Engineering an antibody Fv against a Bifidobacterium YkoF domain protein

An aspartate near the end of a helix, cradled by an antibody loop, was the most distinctive residue of this binding site. It belonged to the target, the thiamin/hydroxymethyl pyrimidine-binding YkoF putative domain-containing protein of Bifidobacterium. None of the binders was made or assayed, and all structures and outcomes were computed.

Target sequence: MHQFHQISCQISLYPLGQADYNGPVDQVLDLVRASGLEAETNGMATIVRGESGRVFKLLEAVDARMADQGIRYVCTSTLSNVCGCPLPPTESDPT

Starting Fv: VH: EVQLVESGGGLVKPGGSLKLSCAASGFTFSDYKMSWVRQTPEKRLELVAHITRAGRVKYYPDTVKGRFTISRDNAKNTLYLQMSSLKSEDTAMYYCTRQKDFFDYFDYWGQGTTLTVSS VL: DIVMTQSHKFMSTSVGDRVSITCKASQDIGRDLAWYQQRPGQSPKLLIYSASNRFTGVPDRFTGSGSGTDFTFTISSVQAEDLAVYYCQQDFSTLDTFGGGTKLEIK

Modelled complex:
């Protein structure tokens, strides 16, 4: 029987045509918190960990939130199913 | 304290149109996704439509796509369902429902308003 | 569409009994399942979300379990006010679907 696997996912959101006070990044962080996934945030990147189905649902929710708010964006993600290893912290470019 | 109050139900002939309203109070309406869920006379529950916080993204099952339009007015704290080309299968109790942010379950439900489609 | 199946339309029980209601999904939905209670003449009310989390104000006697395709809702000690129809619902997809409901009767 199929079951979802534990994965890690780096999420970096780069809004285009910005200037909002609370910004699109804060909305993504709200979604991360609501998901209940384990999360670590640095600079403008967040690493989440949990069942792969929940992680993909989060990515879908991020896109839907941006679409609903009329926000153009670039989102980069790195996914890993390797046992528990943290990704190197490299995201330092806030946008 | 969360309240959702539906109105606008009634008796309509097949092919007719009707618009439902839902007045929301007790929470910040614009912070929530909203939905319509219906309950048939056989007591089956069916999603009718979802709408996002600002109303830019809408989802419909195939059974109503093209015939129903969900919309919202965040300044008036009101959710709407415009229904057209009504069929006898649309006879149901229509509930206004609230969805929490990330999730797609329905945490608060109104009392419902009844639509009957009959010749 | 994801089909949600509740194999028993009716279940009879007595006050104080333990009762379990089952729900099966047509595909793996992880833990993205909710349970609702609908008492006679009332709107549905959320009891359980994410398969096992009780919603605010829901008594401890209501529990949920399962993942994947097989889910169970349990009332550990049935009370008279638990006379209701119980529905499962998947929220894995934005096009949510519900089970057909299980009516709990108190004898």

Binder residues carry H: or L: for the heavy or light chain, each numbered sequentially, and target residues have no prefix. At the start, CDR-H2 surrounded that aspartate, Asp68, with hydrogen bonds. CDR-H3 lay against the target's helices, while the light chain met Phe4, Glu51, Arg54 and Lys57. Each variant was built on the best design so far, called the baseline.

The predicted change in binding for H:T52L + H:A54Q was an increase. In CDR-H2, leucine gave up threonine's hydrogen bond to Asp68 but packed against Ala64 as well as Asp68. Glutamine kept alanine's contacts, and H:Val57 gained a backbone hydrogen bond to Asp68. Added nonpolar contact and a better-seated loop probably outweighed the lost bond. This variant became the baseline.

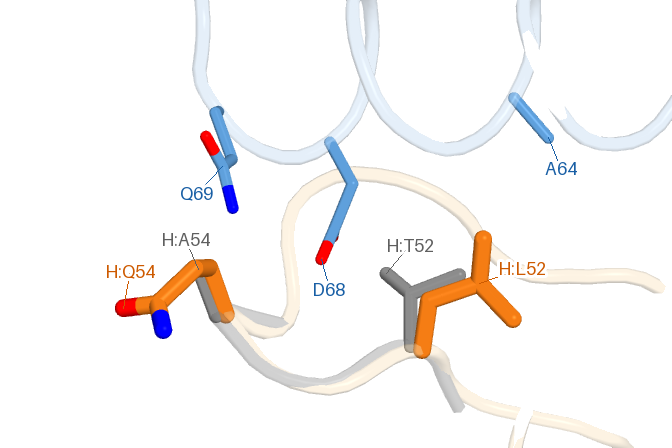
H:T52L and H:A54Q beside Ala64, Asp68 and Gln69, with old side chains gray, new ones orange and target residues blue. These views use one predicted model apiece and draw its polar contacts as dashes; some don't hold up in repeat predictions, and the text doesn't count them.

Binding was evaluated for H:R56S + L:S50G, which was predicted to weaken it. Serine preserved arginine's contacts with Asp68, and glycine in CDR-L2 removed only a glancing touch on Arg54. The contacts did not explain the decline, and neither substitution was kept.

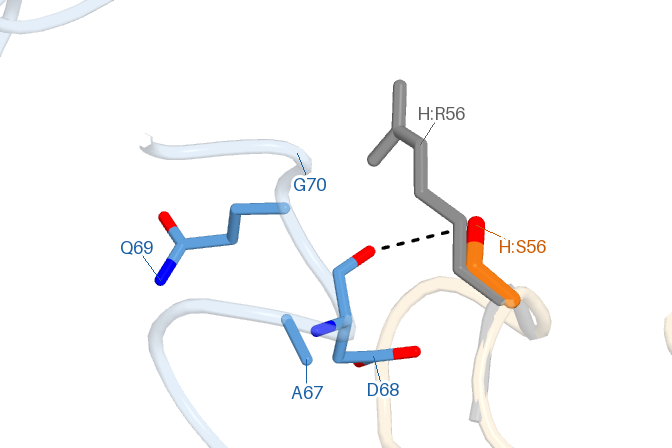
H:R56S beside Ala67, Asp68, Gln69 and Gly70.

For H:G55K + H:V57Y + L:D28N + L:F92Q, predicted affinity fell far below the baseline. The original heavy-chain residues had engaged Asp68, and the light-chain pair had rested on Phe4. The variant could not be placed reliably on the target, so its contacts were unknown, and it was discarded.

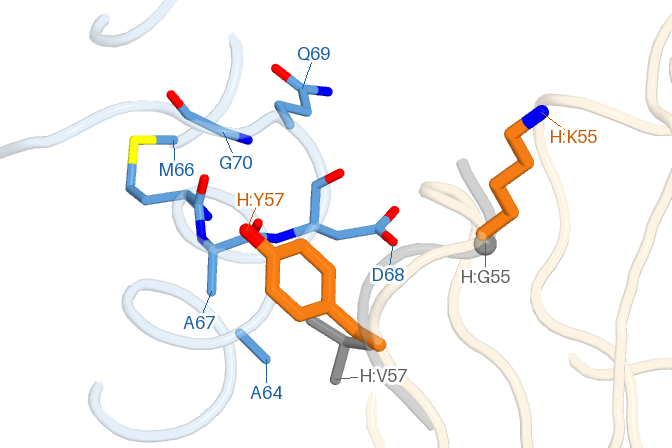
H:V57Y and H:G55K overlaid on the baseline pose near Ala67, Asp68 and Gln69.

The binder was changed by H:V57T + L:D32Y, and a severe impairment of modelled binding followed. Threonine added a hydrogen bond to the Asp68 backbone as H:Arg56 lost its own, and valine's contact with Ala67 disappeared. In CDR-L1, tyrosine traded a salt bridge with Arg54 for packing against Lys57. Either substitution could have been costly, and the baseline stood.

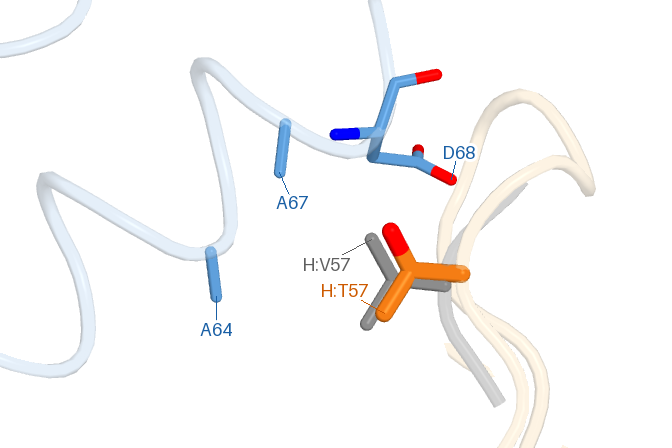
H:V57T beside Ala64, Ala67 and Asp68.

The computed effect of H:V57S + L:G30P was a decrease in binding. Proline rested against Phe4, where glycine had only grazed Glu51. Serine held Asp68 but, like threonine, lost Ala67, suggesting that this alanine's methyl group suited a nonpolar partner. The pair was dropped.

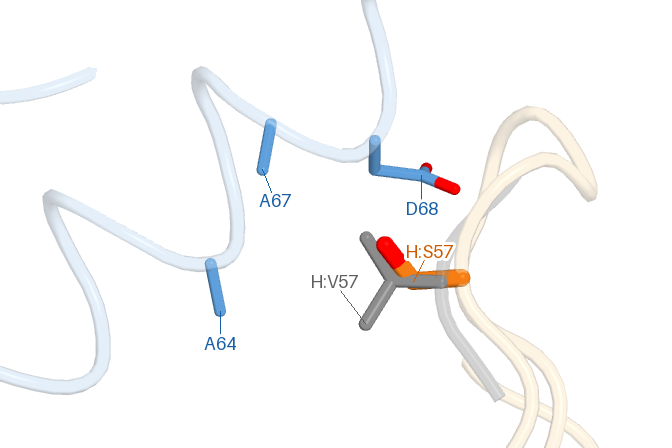
H:V57S beside Ala64, Ala67 and Asp68.

Binding was modelled for H:R56P + H:F103L, which hurt it badly. Proline, which lacks an amide hydrogen and constrains the backbone, lost arginine's hydrogen bonds to Asp68. Leucine in CDR-H3 made only marginal contact, as phenylalanine had. Proline seemed the likelier cause, and neither was retained.

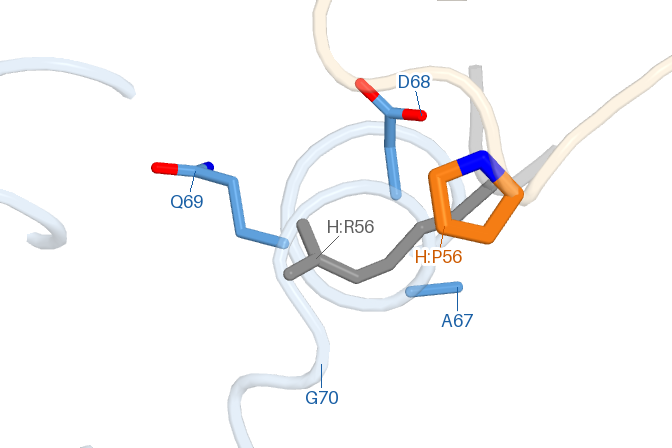
H:R56P beside Ala67, Asp68, Gln69 and Gly70.

For H:L52F + L:G30D, expected affinity stayed level. Phenylalanine covered Ala64 and Asp68 as leucine had. Aspartate, replacing a glycine with little contact, formed a salt bridge with Arg54 but also approached Glu51, so attraction and repulsion may have cancelled. The baseline was unchanged.

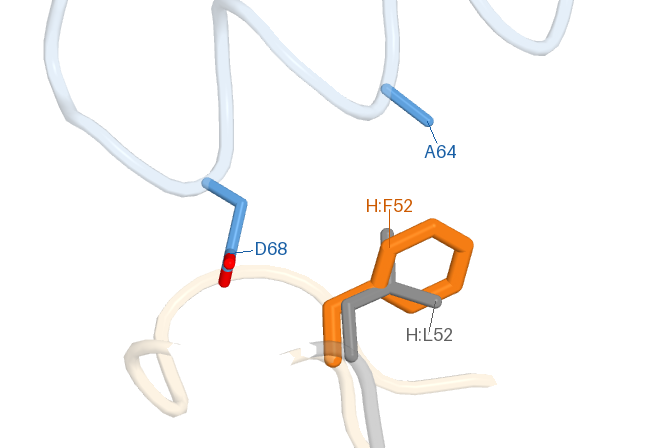
H:L52F beside Ala64 and Asp68.

The substitutions H:R56Y + L:D91I were introduced, with no net effect on predicted binding. Tyrosine retained the main-chain hydrogen bond to Asp68, though not the bond to that residue's backbone. Isoleucine in CDR-L3 kept a backbone bond to Lys57 but lost the salt bridge. New contacts from H:Phe102 and H:Phe103 may have compensated. The pair was not adopted.

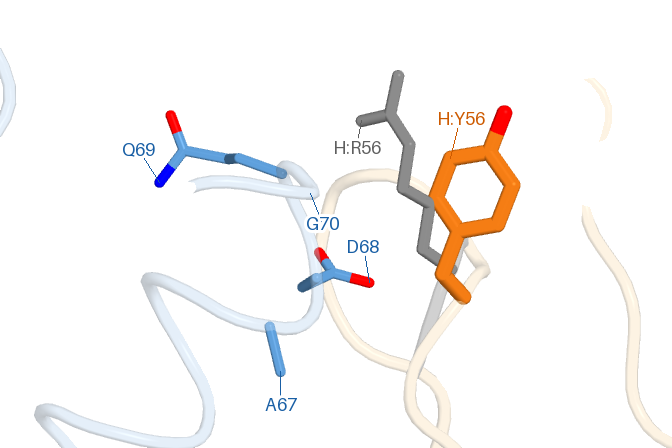
H:R56Y beside Ala67, Asp68, Gln69 and Gly70.

The predicted change in binding for L:R31W + L:D32A was negligible. In the baseline, L:Arg31 only brushed Glu51, whereas tryptophan hydrogen-bonded to it and lay against Arg54. This plausibly offset the salt bridge to Arg54 that alanine removed. The baseline remained.

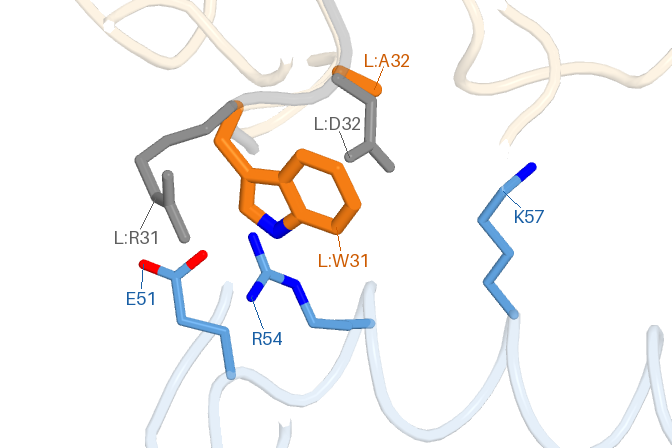
L:R31W and L:D32A beside Glu51, Arg54 and Lys57.

Binding was evaluated for H:K33Y + H:R53S, which was predicted to help it. In CDR-H1, a lysine with no stable partner became a tyrosine hydrogen-bonded to Arg65. Serine removed a positive charge from beside Arg65 and added a side-chain hydrogen bond to Asp68. Relief of repulsion and the new bonds probably outweighed the loss of the salt bridge between H:Asp101 and Arg65. Both substitutions entered the baseline.

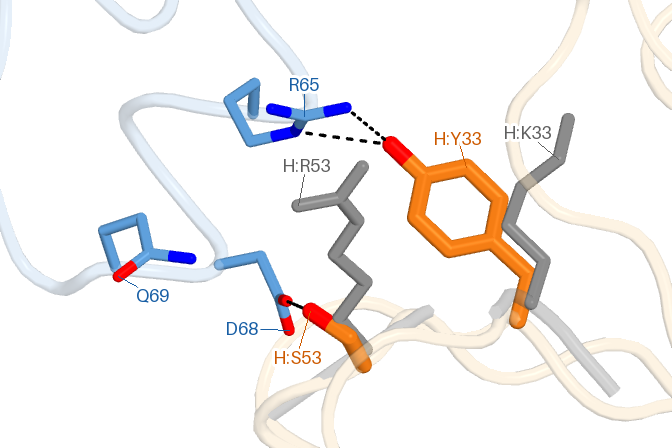
H:K33Y and H:R53S beside Arg65, Asp68 and Gln69.

For H:L52F + H:S53D + H:F103M + L:G30H, computed affinity fell steeply. Phenylalanine matched leucine's contacts, and histidine gained a hydrogen bond to Glu51. Aspartate, however, replaced serine's bonds to Asp68 with a like charge. Methionine lost Ala34, Arg54 and Leu58, against which H:Phe103 had by now settled. Repulsion and poorer packing were both plausible causes, and the variant was rejected.

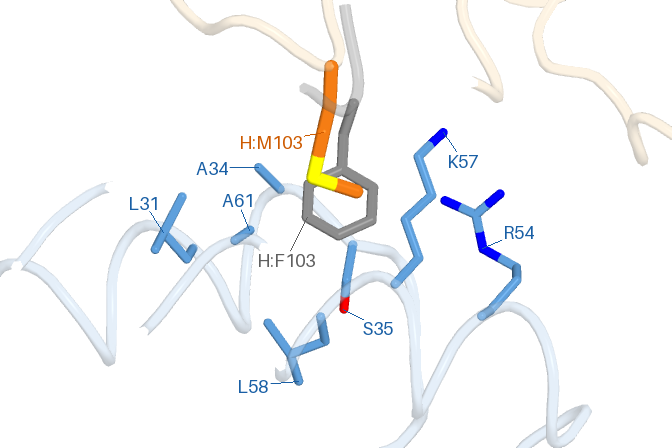
H:F103M among Ala34, Ser35, Arg54, Lys57 and Leu58.

The binder was altered by H:S53N + H:G55S, and no net change in modelled binding followed. Both positions kept their backbone bonds to Asp68, although the side-chain bond from H:Ser53 vanished. That bond therefore seemed less important than avoiding a charge there. The baseline was retained.

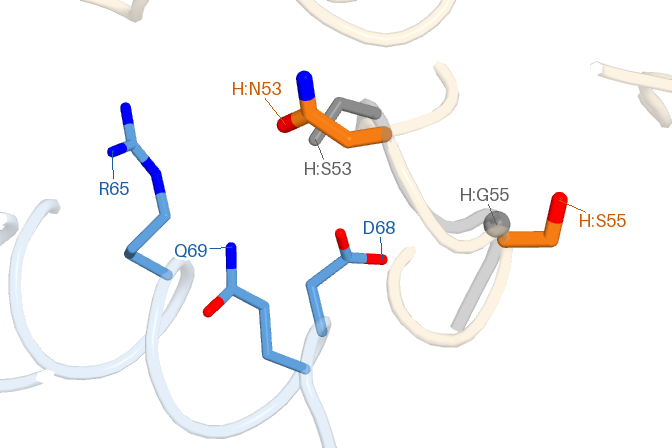
H:S53N and H:G55S beside Arg65, Asp68 and Gln69.

The computed effect of H:Q99W + L:D28S + L:F55Y + L:T94V was an increase in binding. Serine stayed against Phe4 but lost aspartate's hydrogen bond to its backbone. Positions H:99 and L:55 had no lasting target contact before or after, and L:94 still only skimmed Glu60. Apart from new packing of H:Phe102 against Glu60, the contacts offered little explanation. All four were carried forward.

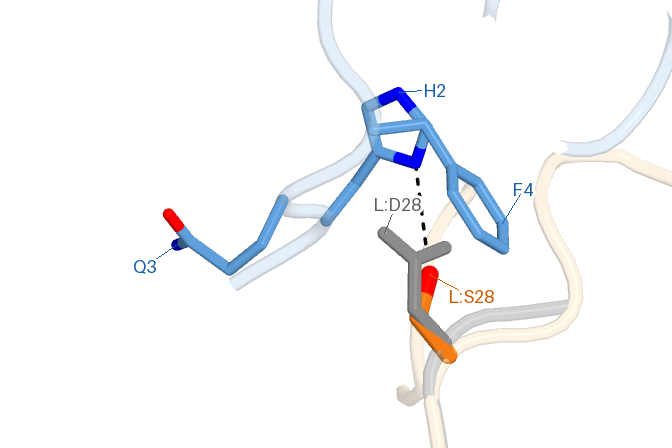
L:D28S beside His2, Gln3 and Phe4.

Binding was modelled for H:R56E + L:F92H, which hurt it. Glutamate lost arginine's contact with Gly70 and its bond to the Asp68 backbone, while histidine gave up phenylalanine's packing against Phe4 and Gly53. The binder shifted, drawing H:Phe102 away from Glu60 and Ala61. An acid near Asp68 and a more polar ring near Phe4 may both have contributed, and neither was kept.

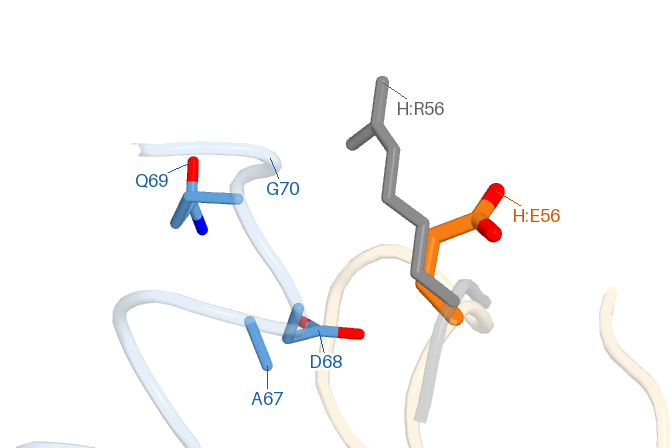
H:R56E beside Ala67, Asp68, Gln69 and Gly70.

For H:Y33W + H:L52R + H:R56Q + H:F103Y, expected affinity dropped sharply. The replaced residues had contacted Arg65, Ala64, Asp68 and the patch around Leu58, respectively. No dependable model of the complex emerged, so the cause could not be located, and the baseline stood.

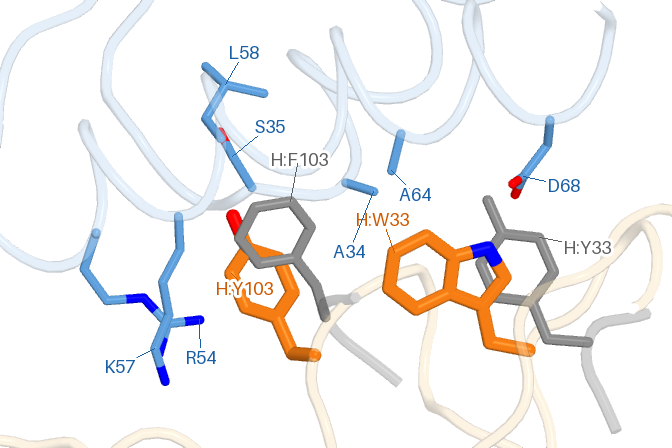
H:F103Y and H:Y33W with Ala34, Arg54, Leu58, Ala64 and Asp68.

The binder was changed by H:K100N + L:F92L, and predicted binding was impaired. Asparagine lost only lysine's faint contact with Arg65. Leucine kept Gly53 but no longer reached Phe4, suggesting that contact between the aromatic rings mattered, although H:Phe102 also lost its backbone bond to Lys57. The pair was set aside.

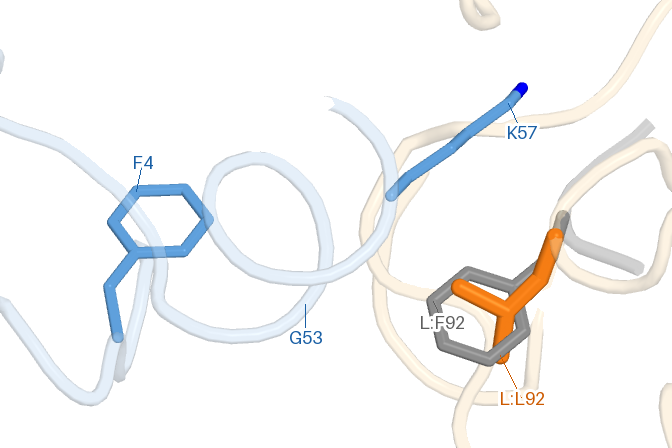
L:F92L beside Phe4, Gly53 and Lys57.

The best design overall thus carried H:K33Y + H:T52L + H:R53S + H:A54Q + H:Q99W + L:D28S + L:F55Y + L:T94V. It was predicted to bind far better than the starting Fv, and its interface was modelled with confidence.

Final Fv: VH: EVQLVESGGGLVKPGGSLKLSCAASGFTFSDYYMSWVRQTPEKRLELVAHILSQGRVKYYPDTVKGRFTISRDNAKNTLYLQMSSLKSEDTAMYYCTRWKDFFDYFDYWGQGTTLTVSS VL: DIVMTQSHKFMSTSVGDRVSITCKASQSIGRDLAWYQQRPGQSPKLLIYSASNRYTGVPDRFTGSGSGTDFTFTISSVQAEDLAVYYCQQDFSVLDTFGGGTKLEIK

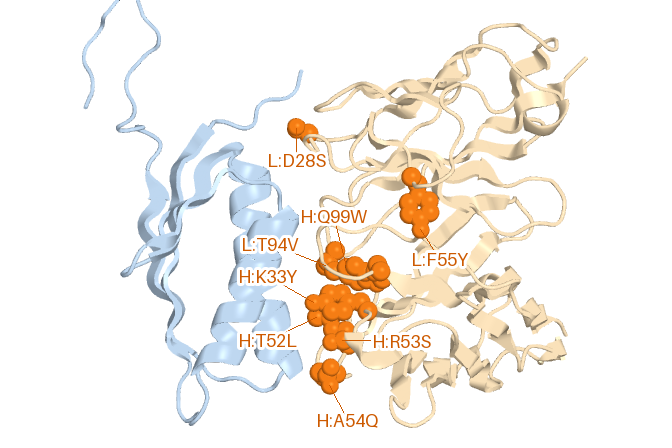
The whole final complex, with the target pale blue, the binder pale orange and side chains that differ from the start as orange spheres.

Because substitutions always came in groups, the preferences of single positions remained inferences. The predictions favored a CDR-H2 whose backbone, from H:53 to H:57, hydrogen-bonded to Asp68. Around it they favored a hydrophobic residue at H:52 over Ala64, a small neutral polar residue at H:53, valine at H:57 against Ala67, and tyrosine at H:33 facing Arg65. Phenylalanines at H:102 and H:103 covered the helices, and another at L:92 met Phe4. Aspartates at L:32 and L:91 complemented the basic patch of Arg54 and Lys57, though either could be spared in a variant that gained other contacts.

The predictions disfavored variants with either charge at H:53, proline or glutamate at H:56, a hydroxyl-bearing residue at H:57, or a replacement for H:Phe103 or L:Phe92.